Mutating a nanobody against a Pseudonocardiaceae thioesterase

The target is a Pseudonocardiaceae protein annotated as 4-hydroxybenzoyl-CoA thioesterase family active site.

Target sequence: MGYYEYKHTVETGETTLVGNVHFVAYLRWQGRCKENFLKEQAPALVADGLRLHTVKAECEYFSEILAADELSVRMRLEELTRTQLQFTFDYVRFRAGSEKLAARGRQRVACVVGAEPKVSEVPGGLRDALLPYAESPC

Starting nanobody, numbered sequentially along the chain: QVQLVESGGGLVQAGDSLRLSCAASGRTLSIYRMGWFRQAPGKERERVASIFWEVGLADYADSVKGRFTISRDNAKRTLYLQMNTLKPEDTAVYYCAARDSDRNMYWGQGTQVTVSS

This is the structural model for those sequences.
Amino acid sequence: MGYYEYKHTVETGETTLVGNVHFVAYLRWQGRCKENFLKEQAPALVADGLRLHTVKAECEYFSEILAADELSVRMRLEELTRTQLQFTFDYVRFRAGSEKLAARGRQRVACVVGAEPKVSEVPGGLRDALLPYAESPC
Amino acid sequence: QVQLVESGGGLVQAGDSLRLSCAASGRTLSIYRMGWFRQAPGKERERVASIFWEVGLADYADSVKGRFTISRDNAKRTLYLQMNTLKPEDTAVYYCAARDSDRNMYWGQGTQVTVSS
């Protein structure tokens, strides 16, 4: 079982006055990771009106991330119900050749379609695209 | 709290089939994921198969694909593992595992499967 990776170089605009990353930037990176996954691996579903509406997002912070750090944001599928998905995110930062798990996030989303957003079942094509990234139960 | 009880293990010959069951009791409505794991003597515990409970979507270790099938009966709150074309290397203690919505892990006590040549 693997993960879907979003790579990012931390920008100074993402940091506080004292140099560490604003805590909300981690949630934005979750969003970018999801968007990139959909564009790359489920573009037909997006074209047909599929959207993932965030129900809950959270992040636990272990150590600081700084401007110019290289990030690997690693998304895995934790839970799958009829209409919802739950993702985990590991935030691995690289600095001077050294890597560290700096934070861990989770996000629950509902599948919706259409302009009057209607909750839908998780499409089979989306399930198939996500299965390689399923988190081990253990 | 969730309690898991495995059954269906035994001694069989290579090429035979067995069906394992795992009865779940307690607060089972919060279970999102279940799976079967196995541990042979002197080896680490390994994932055999797992299932997203509500929708029944399954995944398998490469060593068992095409031979084993995981399934569940929602009404009985029971997980199954159908093991076909058994090989001596399938010999192990088989464990049922579950994860709930709070990420608590639950394990059964295991059931022995022994496959003789």

All structures and binding effects described here are computed, not measured.

Trial 1. A change is made to the binder: Leu57Asn. The predicted outcome for binding is essentially no change. In CDR2, Leu57 rests against target Leu80 and Leu131, while the polar asparagine keeps only Leu80. Binder Phe52 picks up Leu131, which may compensate, and binder Arg103 loses its salt bridge to target Glu135. The starting design remains the current lead.

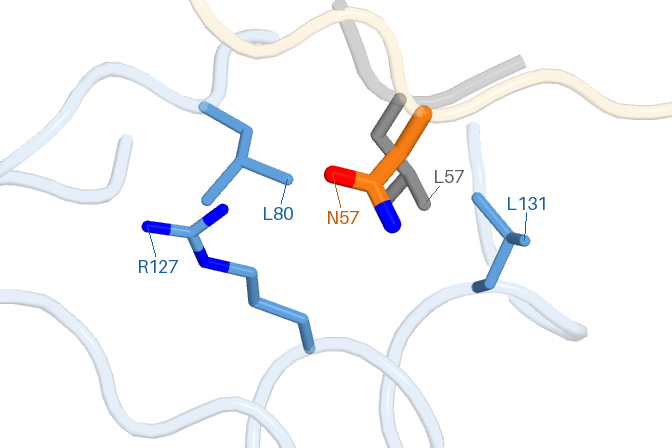
Leu57Asn beside target Leu80, Arg127 and Leu131, with the old side chain in gray, the new one in orange and target residues in blue. Dashes in these pictures mark polar contacts in a single prediction; the text follows the consensus of the predictions, so the two can differ.

Trial 2. It seems that Phe52Trp, when placed in the current lead, is unfavorable to predicted binding. Phe52, in CDR2, lies against target Leu77, Glu79, Leu80 and Ala134, a mostly nonpolar patch that suits a phenyl ring. The tryptophan variant cannot be placed reliably on the target, perhaps because the larger ring does not fit. Phe52 stays.

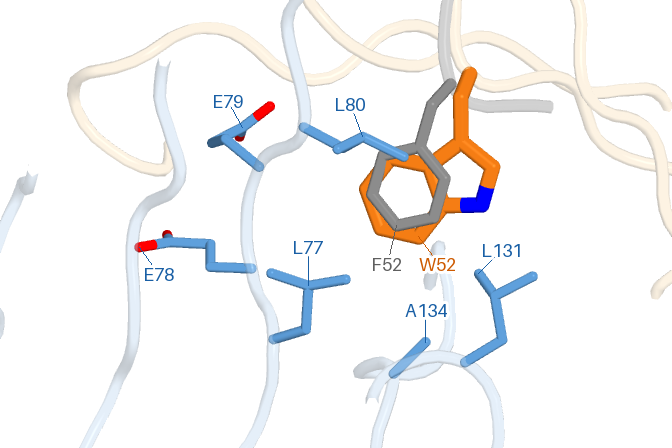
Phe52Trp with target Leu77, Glu79, Leu80 and Ala134.

Trial 3. Tyr32Phe, Arg33Leu and Ser101Gly are evaluated together, and the result is predicted to be a much looser binder than the current lead. In CDR1, Tyr32 contacts target Glu79 and hydrogen-bonds to Arg108, while Arg33 hydrogen-bonds to the target's Glu135 backbone and leans on Pro137. Ser101, in CDR3, only grazes target Arg106. Neither new CDR1 side chain can make hydrogen bonds, but with three mutations and no dependable model of the complex, the cause is unresolved. None is kept.

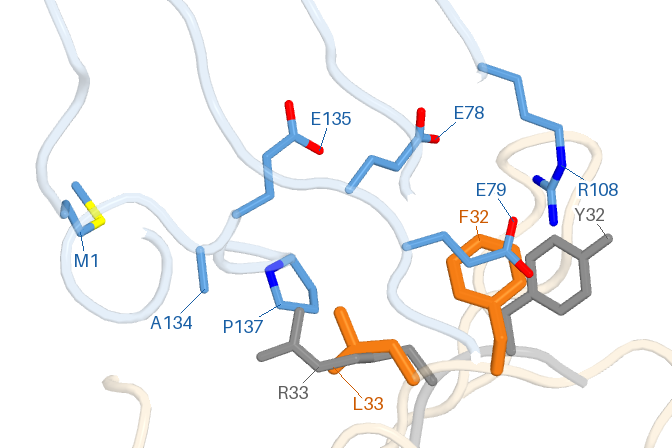
Tyr32Phe and Arg33Leu with target Glu79, Arg108, Glu135 and Pro137.

Trial 4. With the current lead as the baseline, Phe52Val sharply lowers predicted affinity. Valine is nonpolar but short and branched, and probably cannot span target Leu77, Leu80 and Ala134 as the ring does. No clear binding mode emerges, and the mutation is dropped.

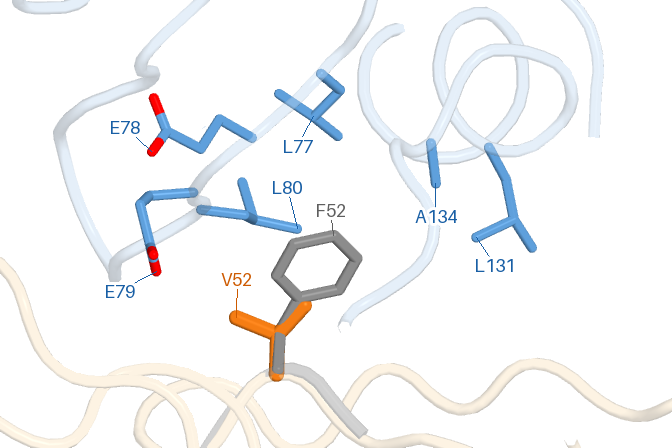
Phe52Val laid onto the earlier design's pose, with target Leu77, Glu79, Leu80 and Ala134.

Trial 5. For Phe52Asn, the direction of predicted binding is steeply downward. Asparagine puts a small polar amide where the ring meets the target's leucines, and the binder's position becomes uncertain. Since larger, smaller and polar replacements all fare worse, this patch appears to select for shape as well as hydrophobicity. Phe52 is retained.

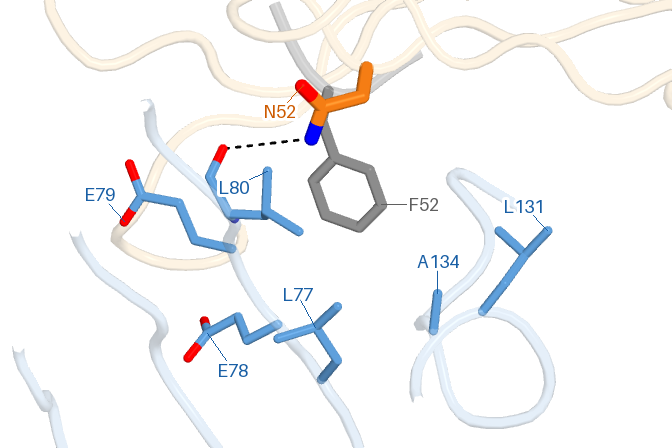
Phe52Asn with target Leu77, Glu79, Leu80 and Ala134.

Trial 6. Now, when it comes to Tyr32Pro, Phe52Trp and Arg103Tyr, modelled binding gets much worse. In the current lead, Arg103 of CDR3 forms salt bridges with target Glu78 and Glu135, despite lying against the like-charged Arg106. Tyrosine removes that charge, proline removes the ring and hydroxyl at position 32, and Phe52Trp is already unfavorable alone. The complex is too uncertain to divide the blame, and the set is discarded.

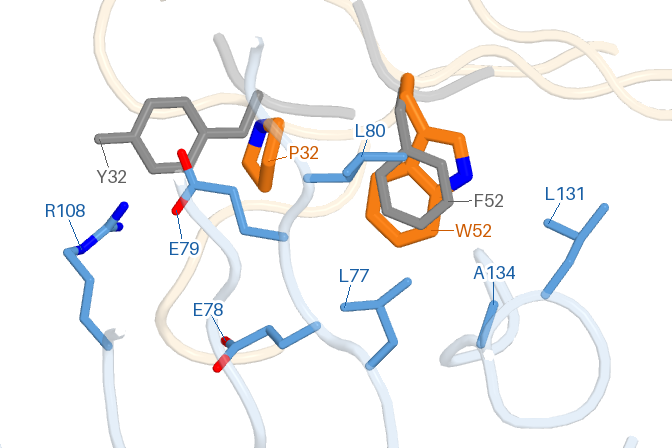
Phe52Trp and Tyr32Pro with target Leu77, Glu79, Leu80, Arg108 and Ala134.

Trial 7. Three changes are made to the binder: Tyr32Arg, Arg33His and Glu54Asp. The predicted outcome for binding is a decline. Glu54, in CDR2, sits against target Thr81 and hydrogen-bonds to the backbone of Arg82. Aspartate and histidine are shorter than the residues they replace, so both may fall short of their backbone partners, while arginine brings a positive charge near target Glu79 and Arg108. No trustworthy arrangement separates these effects, and the current lead stands.

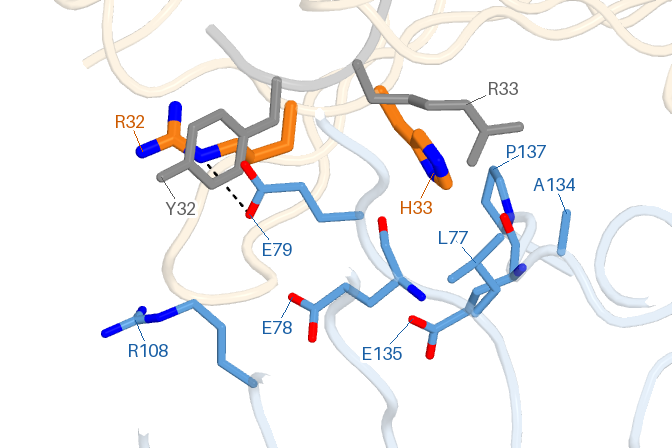
Arg33His and Tyr32Arg with target Glu79, Arg108, Glu135 and Pro137.

Trial 8. It seems that Arg33Leu on its own is strongly unfavorable to predicted binding. Leucine could still touch target Pro137, but its side chain cannot donate a hydrogen bond to the Glu135 backbone, and the binder no longer settles in a definite position. Arginine's reach and polar tip likely anchor the target's C-terminal tail. This mutation could by itself account for trial 3, and it is rejected.

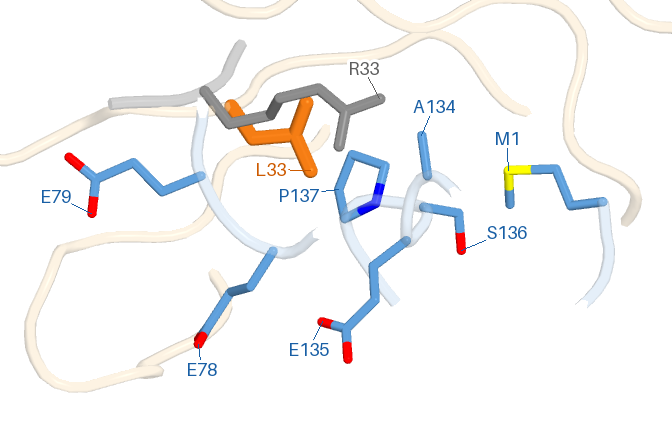
Arg33Leu with target Ala134, Glu135, Ser136 and Pro137.

Trial 9. Tyr32His, Arg99Tyr and Arg103Asn are under evaluation, and the variant is expected to bind far more loosely than the current lead. Arg99, in CDR3, hydrogen-bonds to the backbone of target Pro137, and Arg103 pairs with Glu78 and Glu135. Removing two positive charges from this acidic area is a plausible cause, although the Tyr32 contacts are also at stake and the modelled complex is unreliable. All three are set aside.

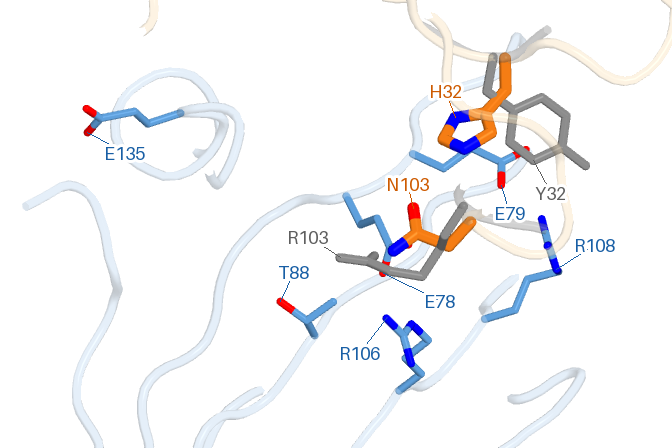
Arg103Asn and Tyr32His with target Glu78, Glu79, Arg106, Arg108 and Glu135.

Trial 10. Against the current lead, Ser30Asn, Ser101Gly and Met105Glu together greatly raise predicted affinity. Position 30, in CDR1, has no lasting target contact before or after. In CDR3, Gly101 makes a backbone hydrogen bond to target Arg106, which serine only brushed. Glu105 keeps methionine's contact with target Cys138 but gives up Pro137, against which binder Arg99 now lies. Glycine's flexibility may let the loop sit better, but no single mutation can be credited. This variant becomes the current lead.

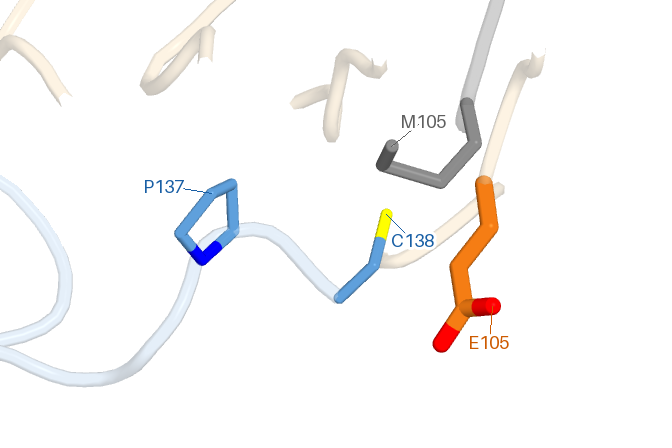
Met105Glu with target Pro137 and Cys138.

Trial 11. For Ser50Glu, Leu57Ile and Gly101Glu, predicted binding heads sharply downward. Ser50, in CDR2, sits against target Pro137, and Leu57 now touches target Leu80, Arg127 and Leu131. Glutamate at 50 may crowd the proline, isoleucine changes the branching at 57, and glutamate at 101 restricts a flexible backbone. Without a credible placement of the binder, these remain guesses. The current lead is unchanged.

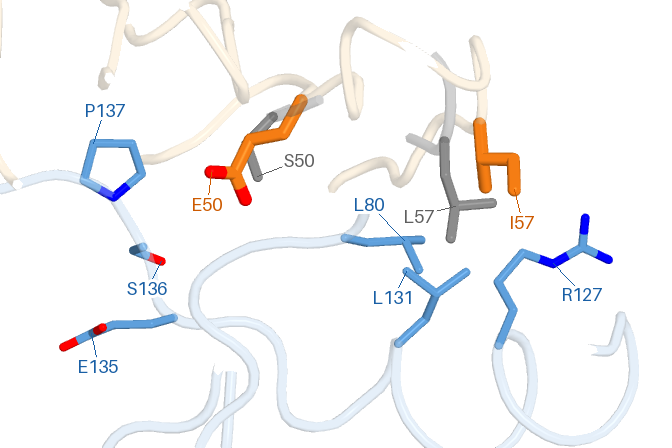
Leu57Ile and Ser50Glu with target Leu80, Arg127, Leu131 and Pro137.

Trial 12. When it comes to Leu57Phe, Ala98Ile and Arg99Tyr, computed binding gets much worse. Ala98, in CDR3, makes only glancing contact with target Pro137 and Cys138, while Arg99 both hydrogen-bonds to the proline's backbone and rests on it. The added bulk at 57 and 98 may be hard to accommodate. Arg99Tyr also features in trial 9, which makes it a suspect without isolating it. The binding mode is ill defined, and nothing carries forward.

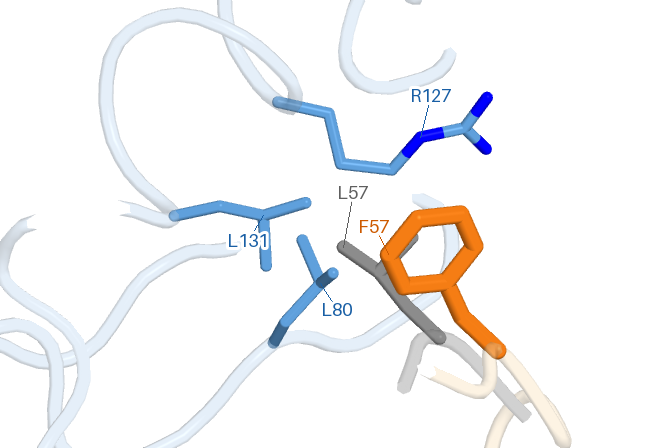
Leu57Phe with target Leu80, Arg127 and Leu131.

Trial 13. The binder receives Arg33Leu, Met34Ile and Phe52Ile. The predicted outcome is a large decline in binding. Met34, in CDR1, hardly reaches target Pro137. The other two mutations remove the hydrogen-bonding group directed at the target's Glu135 backbone and the ring on its leucine patch. The complex loses definition, consistent with the single mutations at 33 and 52, and Met34Ile cannot be judged separately. The set is dropped.

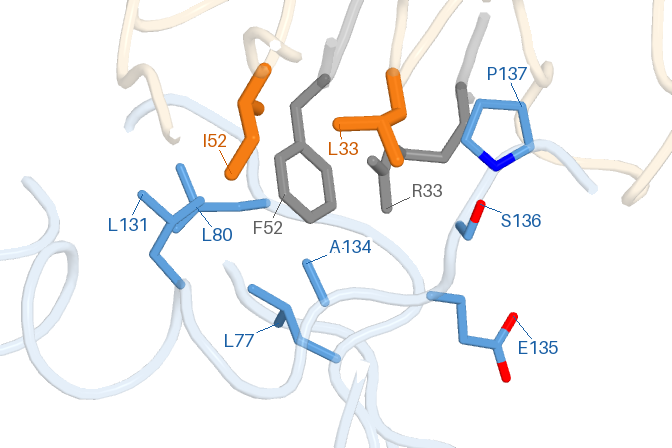
Phe52Ile and Arg33Leu with target Leu77, Leu80, Ala134, Glu135 and Pro137.

Trial 14. Placed in the current lead, Ser50Thr appears strongly unfavorable to predicted binding. Threonine touches target Pro137 just as serine does, but two framework contacts disappear: binder Phe37 with target Cys138, and binder Arg47 with target Met1. The extra methyl group may nudge the target's tail out of place, suggesting little spare room here, as glutamate in trial 11 also hints. Ser50 stays.

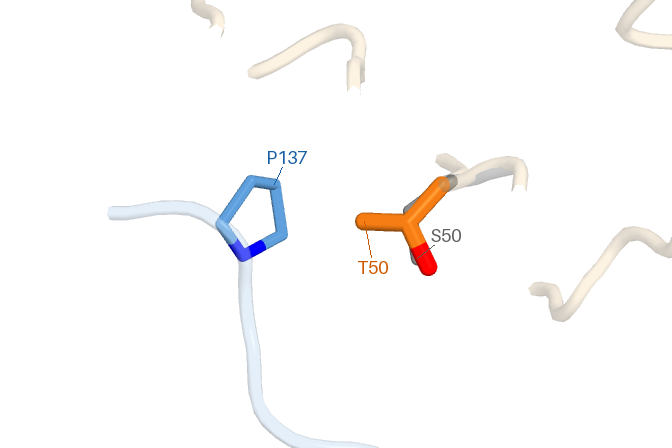
Ser50Thr with target Pro137.

Trial 15. It is Tyr32Trp that is being evaluated, and the resulting binder is predicted to be about as tight as the current lead. Tyr32 now lies against target Glu78 and Glu79, without its earlier hydrogen bond to Arg108. Tryptophan keeps both contacts and adds target Gln86, but more ring surface seems to earn little on this polar patch. The mutation is not adopted.

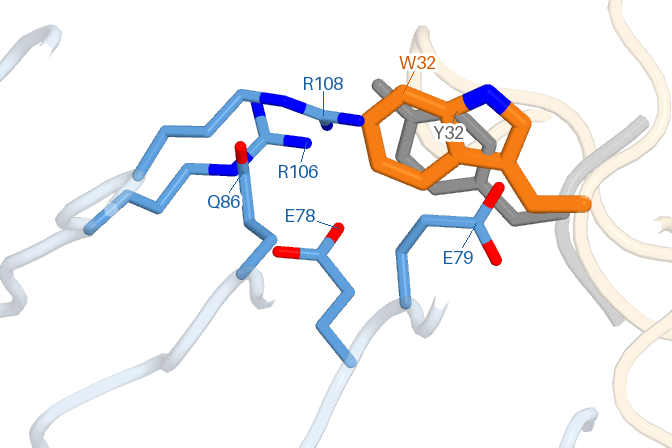
Tyr32Trp with target Glu78, Glu79 and Gln86.

Trial 16. With the current lead from trial 10 as the baseline, Arg33Leu greatly lowers predicted affinity. Arg33 still hydrogen-bonds to the target's Glu135 backbone and lies along Pro137, and with leucine the binder again finds no convincing position. The three mutations gained since trial 8 evidently do not make up for this anchor, so Arg33 is kept.

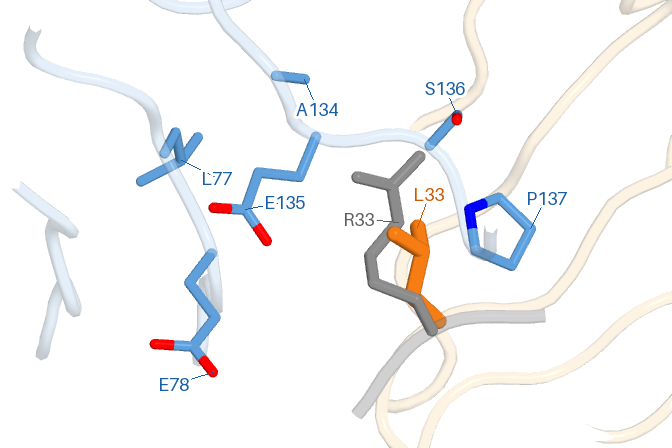
Arg33Leu with target Ala134, Glu135, Ser136 and Pro137.

Trial 17. For Tyr32Lys, the direction of predicted binding is upward. Lysine keeps the contact with target Glu79 but not Glu78, and binder Gly101 loses its backbone hydrogen bond to target Arg106. These losses do not explain the gain. A positive charge near the two glutamates may help, although no salt bridge from Lys32 is modelled. The variant becomes the current lead.

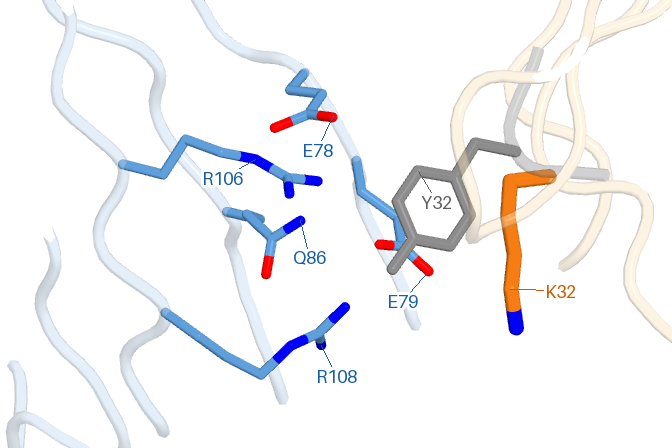
Tyr32Lys with target Glu78, Glu79, Arg106 and Arg108.

The best design overall carries Ser30Asn, Tyr32Lys, Ser101Gly and Met105Glu. It has a confidently modelled interface and is predicted to bind far better than the starting nanobody.

Final sequence: QVQLVESGGGLVQAGDSLRLSCAASGRTLNIKRMGWFRQAPGKERERVASIFWEVGLADYADSVKGRFTISRDNAKRTLYLQMNTLKPEDTAVYYCAARDGDRNEYWGQGTQVTVSS

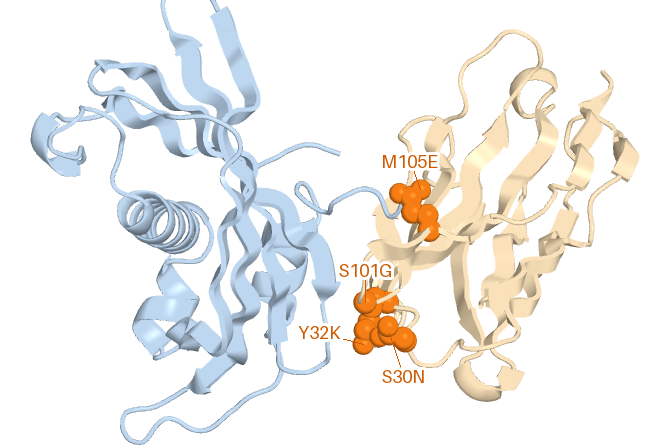
The whole final complex, with the target in pale blue, the binder in pale orange and side chains that differ from the start as orange spheres.

The predictions favor a binder that covers the target's nonpolar patch and holds its C-terminal tail. Target Leu77, Leu80 and Ala134 are best served by phenylalanine at binder position 52, with Val55 and Leu57 alongside, though 57 tolerates asparagine. The tail, Glu135 to Cys138, calls for the long hydrogen-bond donor Arg33 and the small Ser50, with binder Phe37, Glu105 and Trp107 around target Cys138.

Positive side chains appear to suit the acidic area nearby. In the final model, binder Arg99 forms a salt bridge with target Glu135, and binder Arg103 with Glu78 and Glu135, though neither arginine is tested alone. At position 32, lysine is favored over tyrosine or tryptophan. Asn30, Gly101 and Glu105 are supported only as a group. The predictions argue against resizing Phe52, making position 33 nonpolar, enlarging Ser50 even by a methyl group and, less certainly, removing the CDR3 arginines.